Designing a minibinder against a four-helix bundle protein

The target is a four-helix bundle protein from Prevotella melaninogenica, and the sequence shown may be a single domain of it. The binding site is mostly helical, with a few loop residues, and mixes hydrophobic side chains with charged and polar ones.

Target sequence: MVQAARSGKQNIAEGCAASTTSAETEIKLVNVARASLQELLIDYEDYLRVRDLTKWEINDRRAIVARHVCAKHNESSFYRNAIQVRTDETIANIAITLIYQEDVILRKYLDHIKEDFIKHGGIREQMTRARIEYRNKQ

Starting minibinder, 70 residues: SDEDEDFEAFADDDEEEEDADDEDADAIVKRILKAEEEMLNNLSEEAVSKSLKRLFAFLRAAGDKLGIDV

Here is the predicted structure of the unmutated complex.
């Protein structure tokens, strides 16, 4: 997980610098992040389930507030301090809530990337021509 | 400050009920959900990178407390 986080951070910076080749690579990296989050989601859900603790519904006011506050704070100290004063059940539910939100964010971001490539036509036209050429050689 | 108010609101275990102002609470929730939808429709690479960094920092700290490998 630490190595994946470092690789994702570095590759996003490289994508900004090399925008012409970045979309396919960026889609791959985003999907790796999504897979990592799904593994963690299972772990946090299992934490609640084996302890007979309640998982929040998506529209639980605590979940709505958690997503809203998290959109405003990027400091790790904010979260570390909150974790120290909240129950384990609450912390697990926050984790689950934020993973759900991030997956929605990543799915919408992937859609945006794919649509931009379709609308601009350059890379898609090149890929189409290469596929036609490949078929014609068989 | 707004940061202190956010910290107190962040998944407060001792939440108090405000049943007398259900209409005001519903209006606040609707405003928050609409802001979320607008954010989702205006995503940038920088915003996504920040949200991922923030989330993994939280998950690591939470995992240390709960005994979950992150």

The structures and every verdict on binding here come from computation, not experiment. Each variant is made from the best design so far, called the reference, and ranked against it. Mutations are always in the binder, and the partners they contact are always in the target.

Binder Leu43, in a loop, rests against target Ile105, Lys108 and Tyr109. Glu45, in the third helix, touches Cys16 and lies near the like charge of Glu26. What do Leu43Ile and Glu45His do together? The variant ranks about the same. Ile43 keeps the same partners, and His45 turns to Tyr109. Removing the apparent repulsion brings no net gain in this pairing.

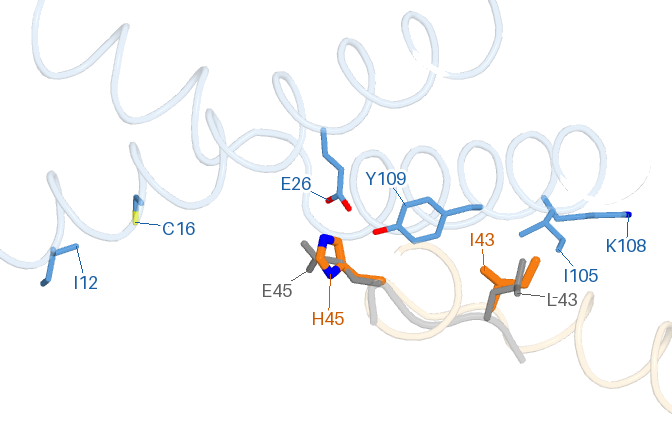
Glu45His and Leu43Ile near target Cys16, Glu26, Ile105, Lys108 and Tyr109, with old side chains in gray, new ones in orange and target residues in blue. Here and below, any dashes link polar atoms that lie close in one sampled model; the text follows the consensus of the predictions, so the two can differ.

How does the design fare with Asp12Gly and Ser49Ala, given that loop residue Asp12 grazes target Arg86 and Ser49, in the third helix, grazes Ile12? Its rank holds steady. Gly12 only brushes Arg62 and Arg86, and Ala49 has no lasting partner. Both original side chains probably contribute little.

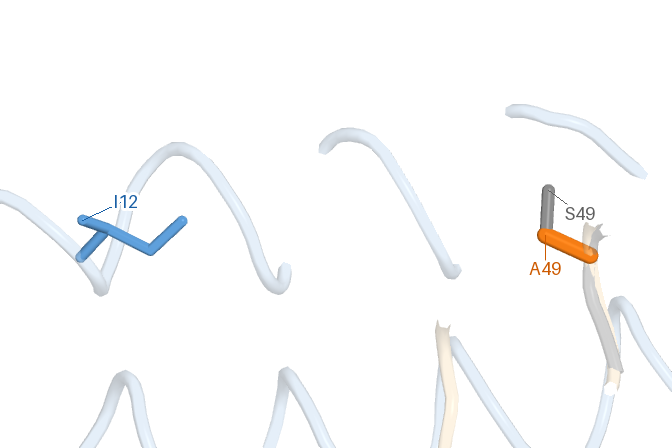
Ser49Ala beside target Ile12.

Phe56, in the binder's third helix, lies against target Leu37 and Leu40, while Ile68, in the tail, meets Asp43, Tyr44 and Tyr47. What follows from Phe56Leu with Ile68His? The ranking is essentially unchanged. Both positions switch partners, Leu56 to Ala5 and Lys9, and His68 to Met1. These new contacts may offset the hydrophobic packing given up.

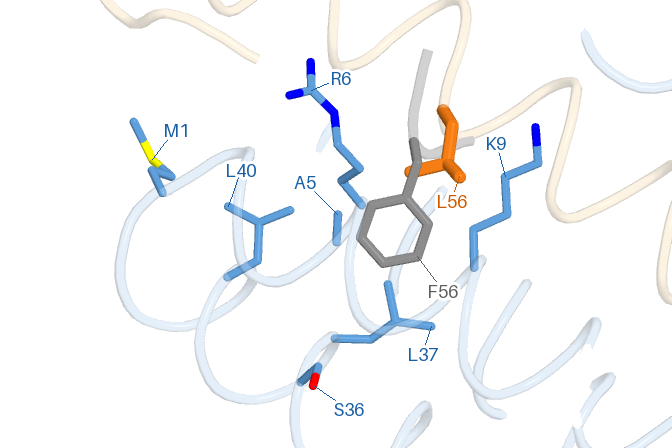
Phe56Leu with target Ala5, Lys9, Leu37 and Leu40.

In the first helix, binder Phe7 nestles among target Phe78, Asn81, Ala82 and Val85, with a backbone hydrogen bond to Arg86. What is the effect of Phe7Trp? It ranks level with the reference. Trp7 occupies a different patch, formed by Trp56, Arg62, Val65 and Ala66, and binder Phe10 and Ala11 lose their backbone bonds to Arg86. The larger ring seems to trade one hydrophobic surface for another.

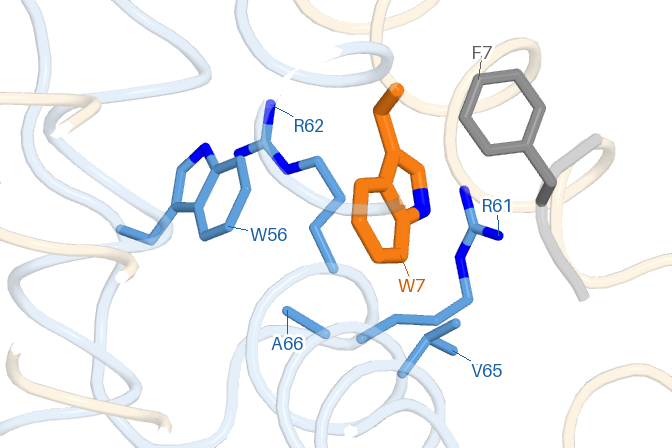
Phe7Trp near target Trp56, Arg62, Val65 and Ala66, with the old binder laid onto the new pose.

Binder Arg54, in the third helix, hydrogen-bonds to the backbone of target Cys70 and touches Asn74 and Tyr79. Nearby Leu59 contacts Tyr44, Ala95 and Ile99. Where does Arg54Lys with Leu59Trp rank? It comes out about even. Lys54 keeps the Cys70 bond and adds one to Asn74. Trp59 extends to Leu37, Leu40, Leu98 and Glu102 and bonds to the backbone of Ala95. However, binder Leu52 and Leu55 lose contacts, so the bulky ring may gain at its neighbors' expense.

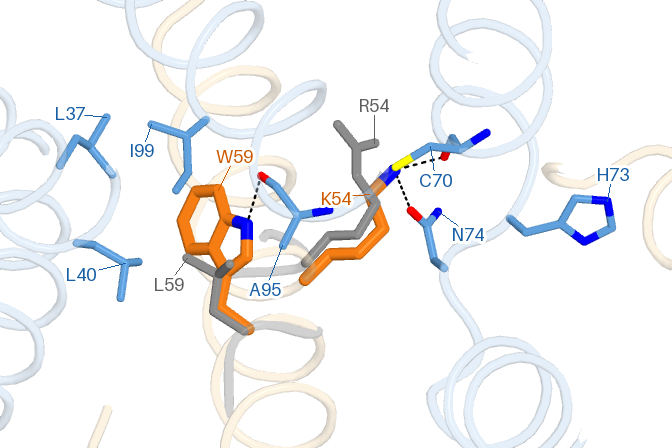
Leu59Trp and Arg54Lys among target Leu37, Leu40, Cys70, Asn74, Ala95 and Ile99.

What happens when Asp12Gly, at the fringe of target Arg86, is paired with Ile28Phe, at a second-helix position with no regular partner? The variant ranks neither better nor worse. Gly12 makes no stable contact and Phe28 merely skims Val65, probably too little for its hydrophobic ring to count.

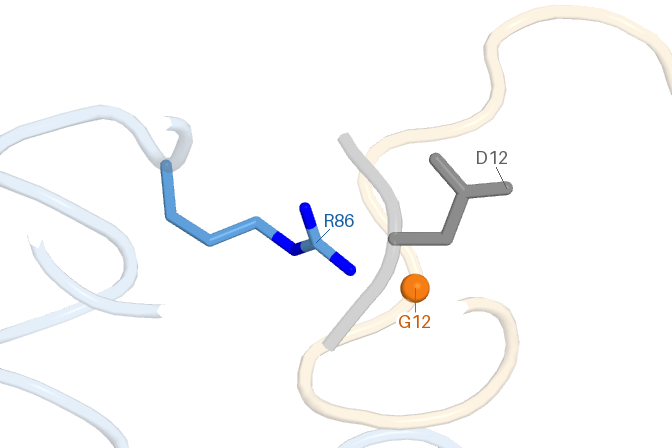
Asp12Gly near target Arg86.

Binder Glu15 sits in a loop without a consistent partner, and Glu45 still lies by target Cys16 and Glu26. How do Glu15Phe and Glu45Pro compare with the reference? They rank much the same. Phe15 finds Val65 and His68, and Pro45 meets Tyr109. Meanwhile, binder Asp6 loses its salt bridge to Lys72 and Phe7 leaves Phe78, which may cancel any benefit.

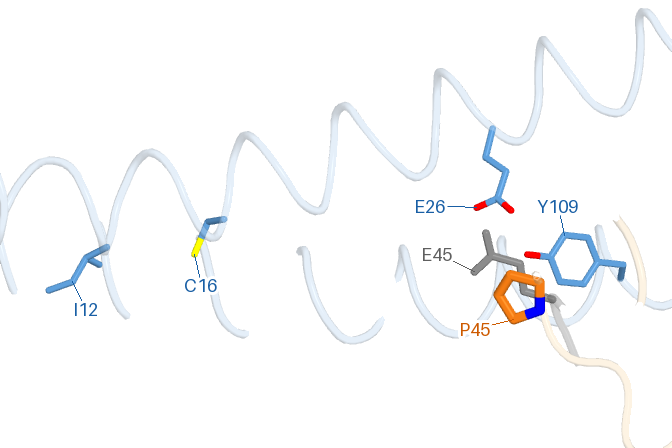
Glu45Pro with target Ile12, Cys16, Glu26 and Tyr109.

What comes of Glu45Ser, replacing that same acid near target Glu26, together with Asp69Tyr, at a tail position that lightly touches Leu40 and Asp43? This variant ranks better and becomes the reference, carrying both mutations forward. Ser45 lies against Tyr109, Tyr69 just brushes Leu40, and binder Arg54 moves its backbone bond from Cys70 to Ala71. Removing acids near the target's Glu26 and Asp43 may help. Yet histidine and proline at 45 also remove the charge and reach Tyr109, without a gain in their variants. The contacts do not settle the cause, and neither mutation can be credited alone.

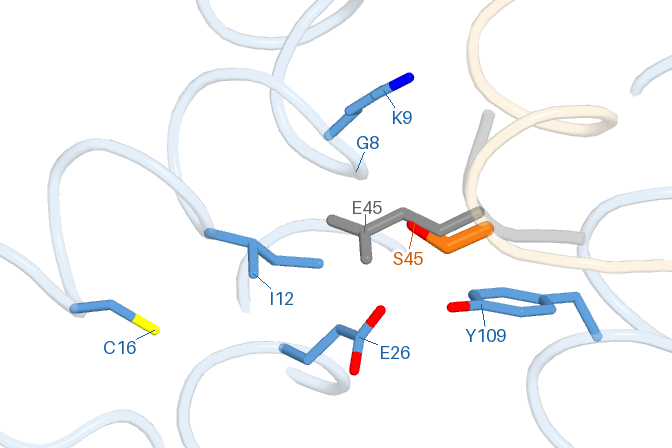
Glu45Ser with target Lys9, Ile12, Cys16, Glu26 and Tyr109.

In the binder's second helix, Ala25 grazes target Arg61, and Asp26 shows no persistent contact in this comparison. What is the result of Ala25Val with Asp26Glu? The rank stays where it is. Val25 settles against Arg61, while Glu26 finds no partner. A little extra packing on a flexible, charged side chain is probably worth little.

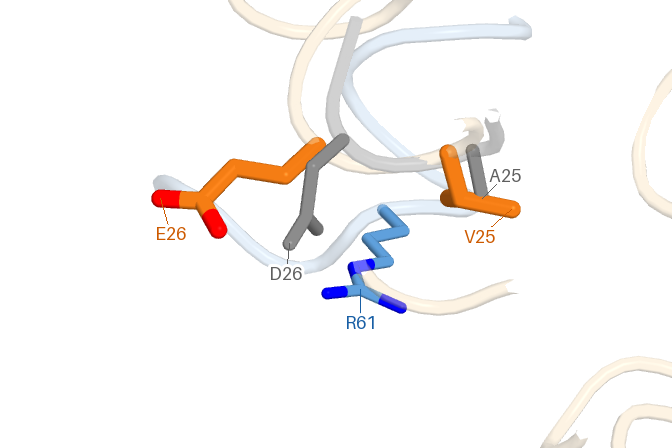
Ala25Val and Asp26Glu near target Arg61.

Binder Arg54 now touches target Cys70 and His73 and hydrogen-bonds to Asn74 and the backbone of Ala71. Lys65, further along the helix, forms a salt bridge with Asp88 and bonds to the backbones of Ile83 and Arg86. How does Arg54Leu with Lys65His fare? It ranks on a par with the reference, though the pose shifts. Leu54 lies against Asn74 and Tyr79 without hydrogen bonds, and His65 touches Ile83 and bonds to Asp88. Binder Asp6 loses His73, while Ser45 gains a bond to Glu26. The rearrangement may compensate for the lost polar contacts.

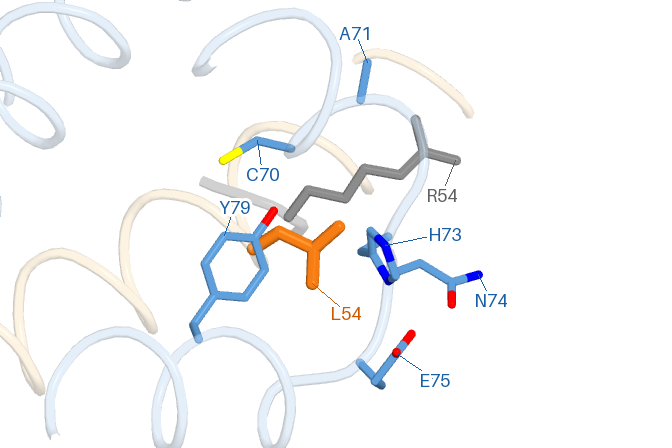
Arg54Leu with target Cys70, Ala71, His73, Asn74 and Tyr79.

What does Glu46Val do at a third-helix position that has no steady hold on the target? The ranking barely moves. Val46 has no partner either, so its hydrophobic surface likely goes unused.

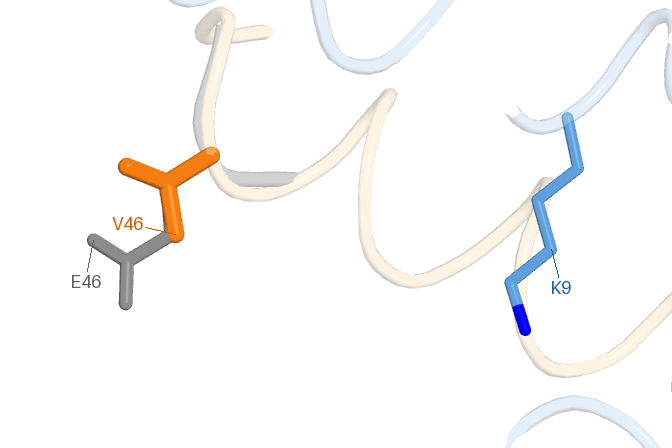
Glu46Val near target Lys9.

Binder Ala57 touches target Tyr79, and Phe58 sits among Tyr79, Ile83, Ile94, Ala95 and Leu98. Where do Ala57Val and Phe58Tyr leave the design? It ranks about as before. Val57 adds Ser76, and Tyr58 keeps the pocket while bonding to the backbone of Ile91. Binder Arg54, though, loses its bonds to Ala71 and Asn74, so gains and losses may balance.

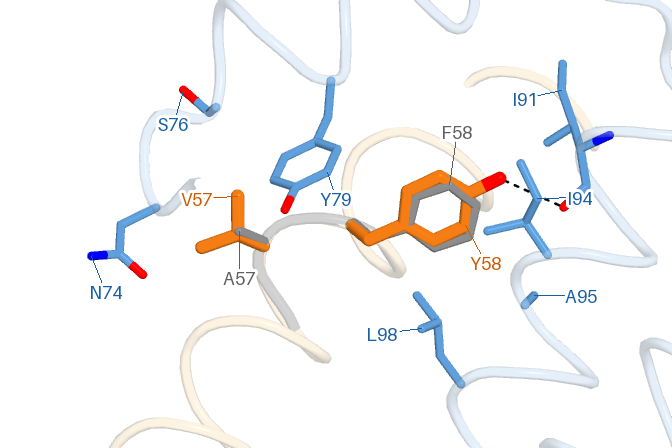
Phe58Tyr and Ala57Val among target Ser76, Tyr79, Ile91, Ile94, Ala95 and Leu98.

Glu8, in the binder's first helix, makes glancing contact with target Arg86. What is the outcome of Glu8Ala? There is no real change in rank. Ala8 brushes the same residue, suggesting that the acid gains little from the nearby positive charge.

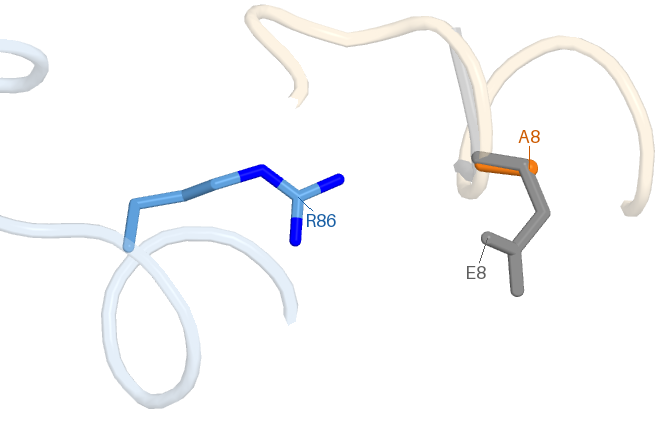
Glu8Ala beside target Arg86.

Binder Arg54 lies along target Cys70, Ala71, His73 and Asn74, where a helix gives way to a loop, and hydrogen-bonds to Ala71 and Asn74. How does Arg54Asn rank? It ranks better, and this variant takes over as the reference. Asn54 bonds to the backbones of Cys70, Ala71 and His73 while staying against Asn74. Helix ends expose backbone groups that lack partners, and a short amide can plausibly satisfy them with less loss of freedom than a long, flexible side chain. This fits the lack of gain with lysine and leucine, although each came with another mutation.

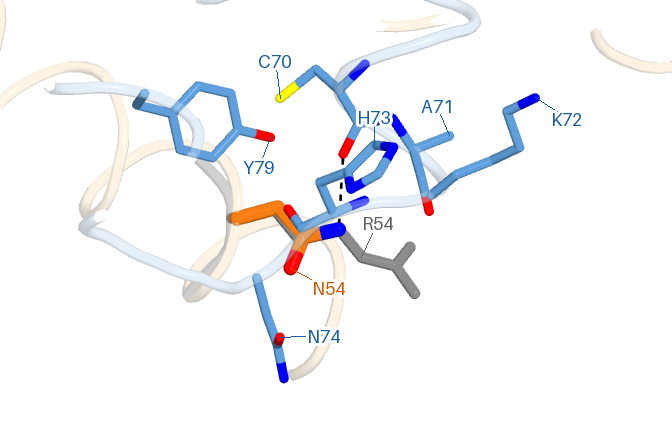
Arg54Asn with target Cys70, Ala71, Lys72, His73 and Asn74.

In this reference, binder Asp26 forms a salt bridge with target Arg61. What does Asp26Glu do on its own? The two designs rank alike. The longer Glu26 fails to keep the bridge, which suggests that this pairing, seen only in some models, matters little.

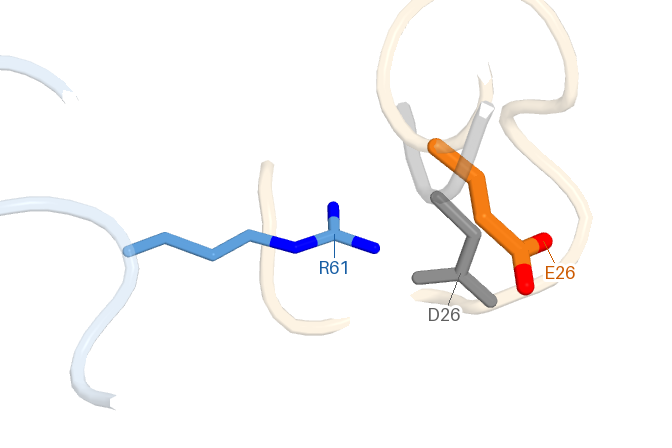
Asp26Glu near target Arg61.

How does Glu5Asp fare, at a first-helix position with no sustained target contact? It leaves the ranking much as it is. Asp5 also stays clear of the target, so exchanging one acid for another probably leaves the interface largely undisturbed.

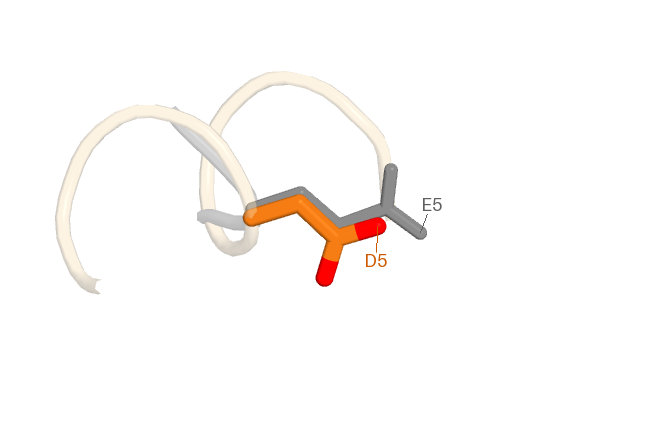
Glu5Asp, with no target residue close enough to be drawn.

The best design overall carries Glu45Ser, Arg54Asn and Asp69Tyr. It ranks better than the start, and its interface is predicted with confidence.

Final sequence: SDEDEDFEAFADDDEEEEDADDEDADAIVKRILKAEEEMLNNLSSEAVSKSLKNLFAFLRAAGDKLGIYV

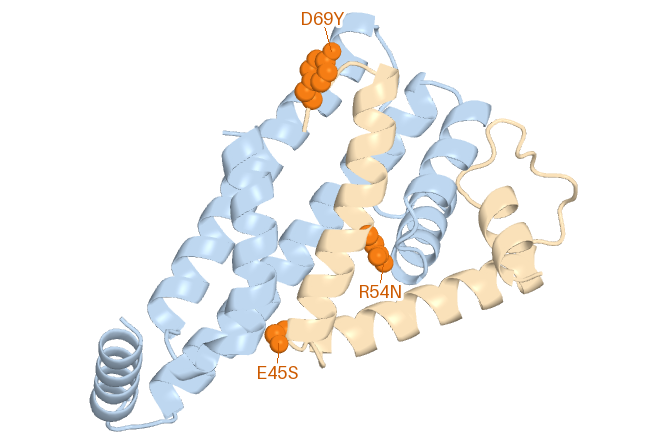
The final complex, with the target in pale blue, the binder in pale orange and side chains that differ from the start as orange spheres.

The predictions favor a binder that lays hydrophobic side chains along the target's helices. Binder Leu55, Phe58, Leu59 and Leu66 cover the surface around target Leu37, Tyr44, Ile94, Ala95 and Leu98. Binder Phe7 and Phe10 supply aromatic rings around target Ala82, while Met39, Leu40 and Leu43 gather at target Ile105. Polar contacts frame this packing, with binder Asp6 paired to target Lys72, Glu36 to Arg67, Ser51 to Glu102 and Lys65 to Asp88. Many of these positions go unmutated, so their importance is inferred from the modelled contacts.

The clearest predicted preference is for asparagine at binder position 54, bonding to the target backbone from Cys70 to His73. Serine at 45 and tyrosine at 69, both replacing acids, are favored as a pair. The predictions give no reason to enlarge residues that are already well packed, to add hydrophobic groups that scarcely reach the target, or to fine-tune peripheral charges. Above all, avoid counting a new contact as progress before checking what the rest of the binder loses.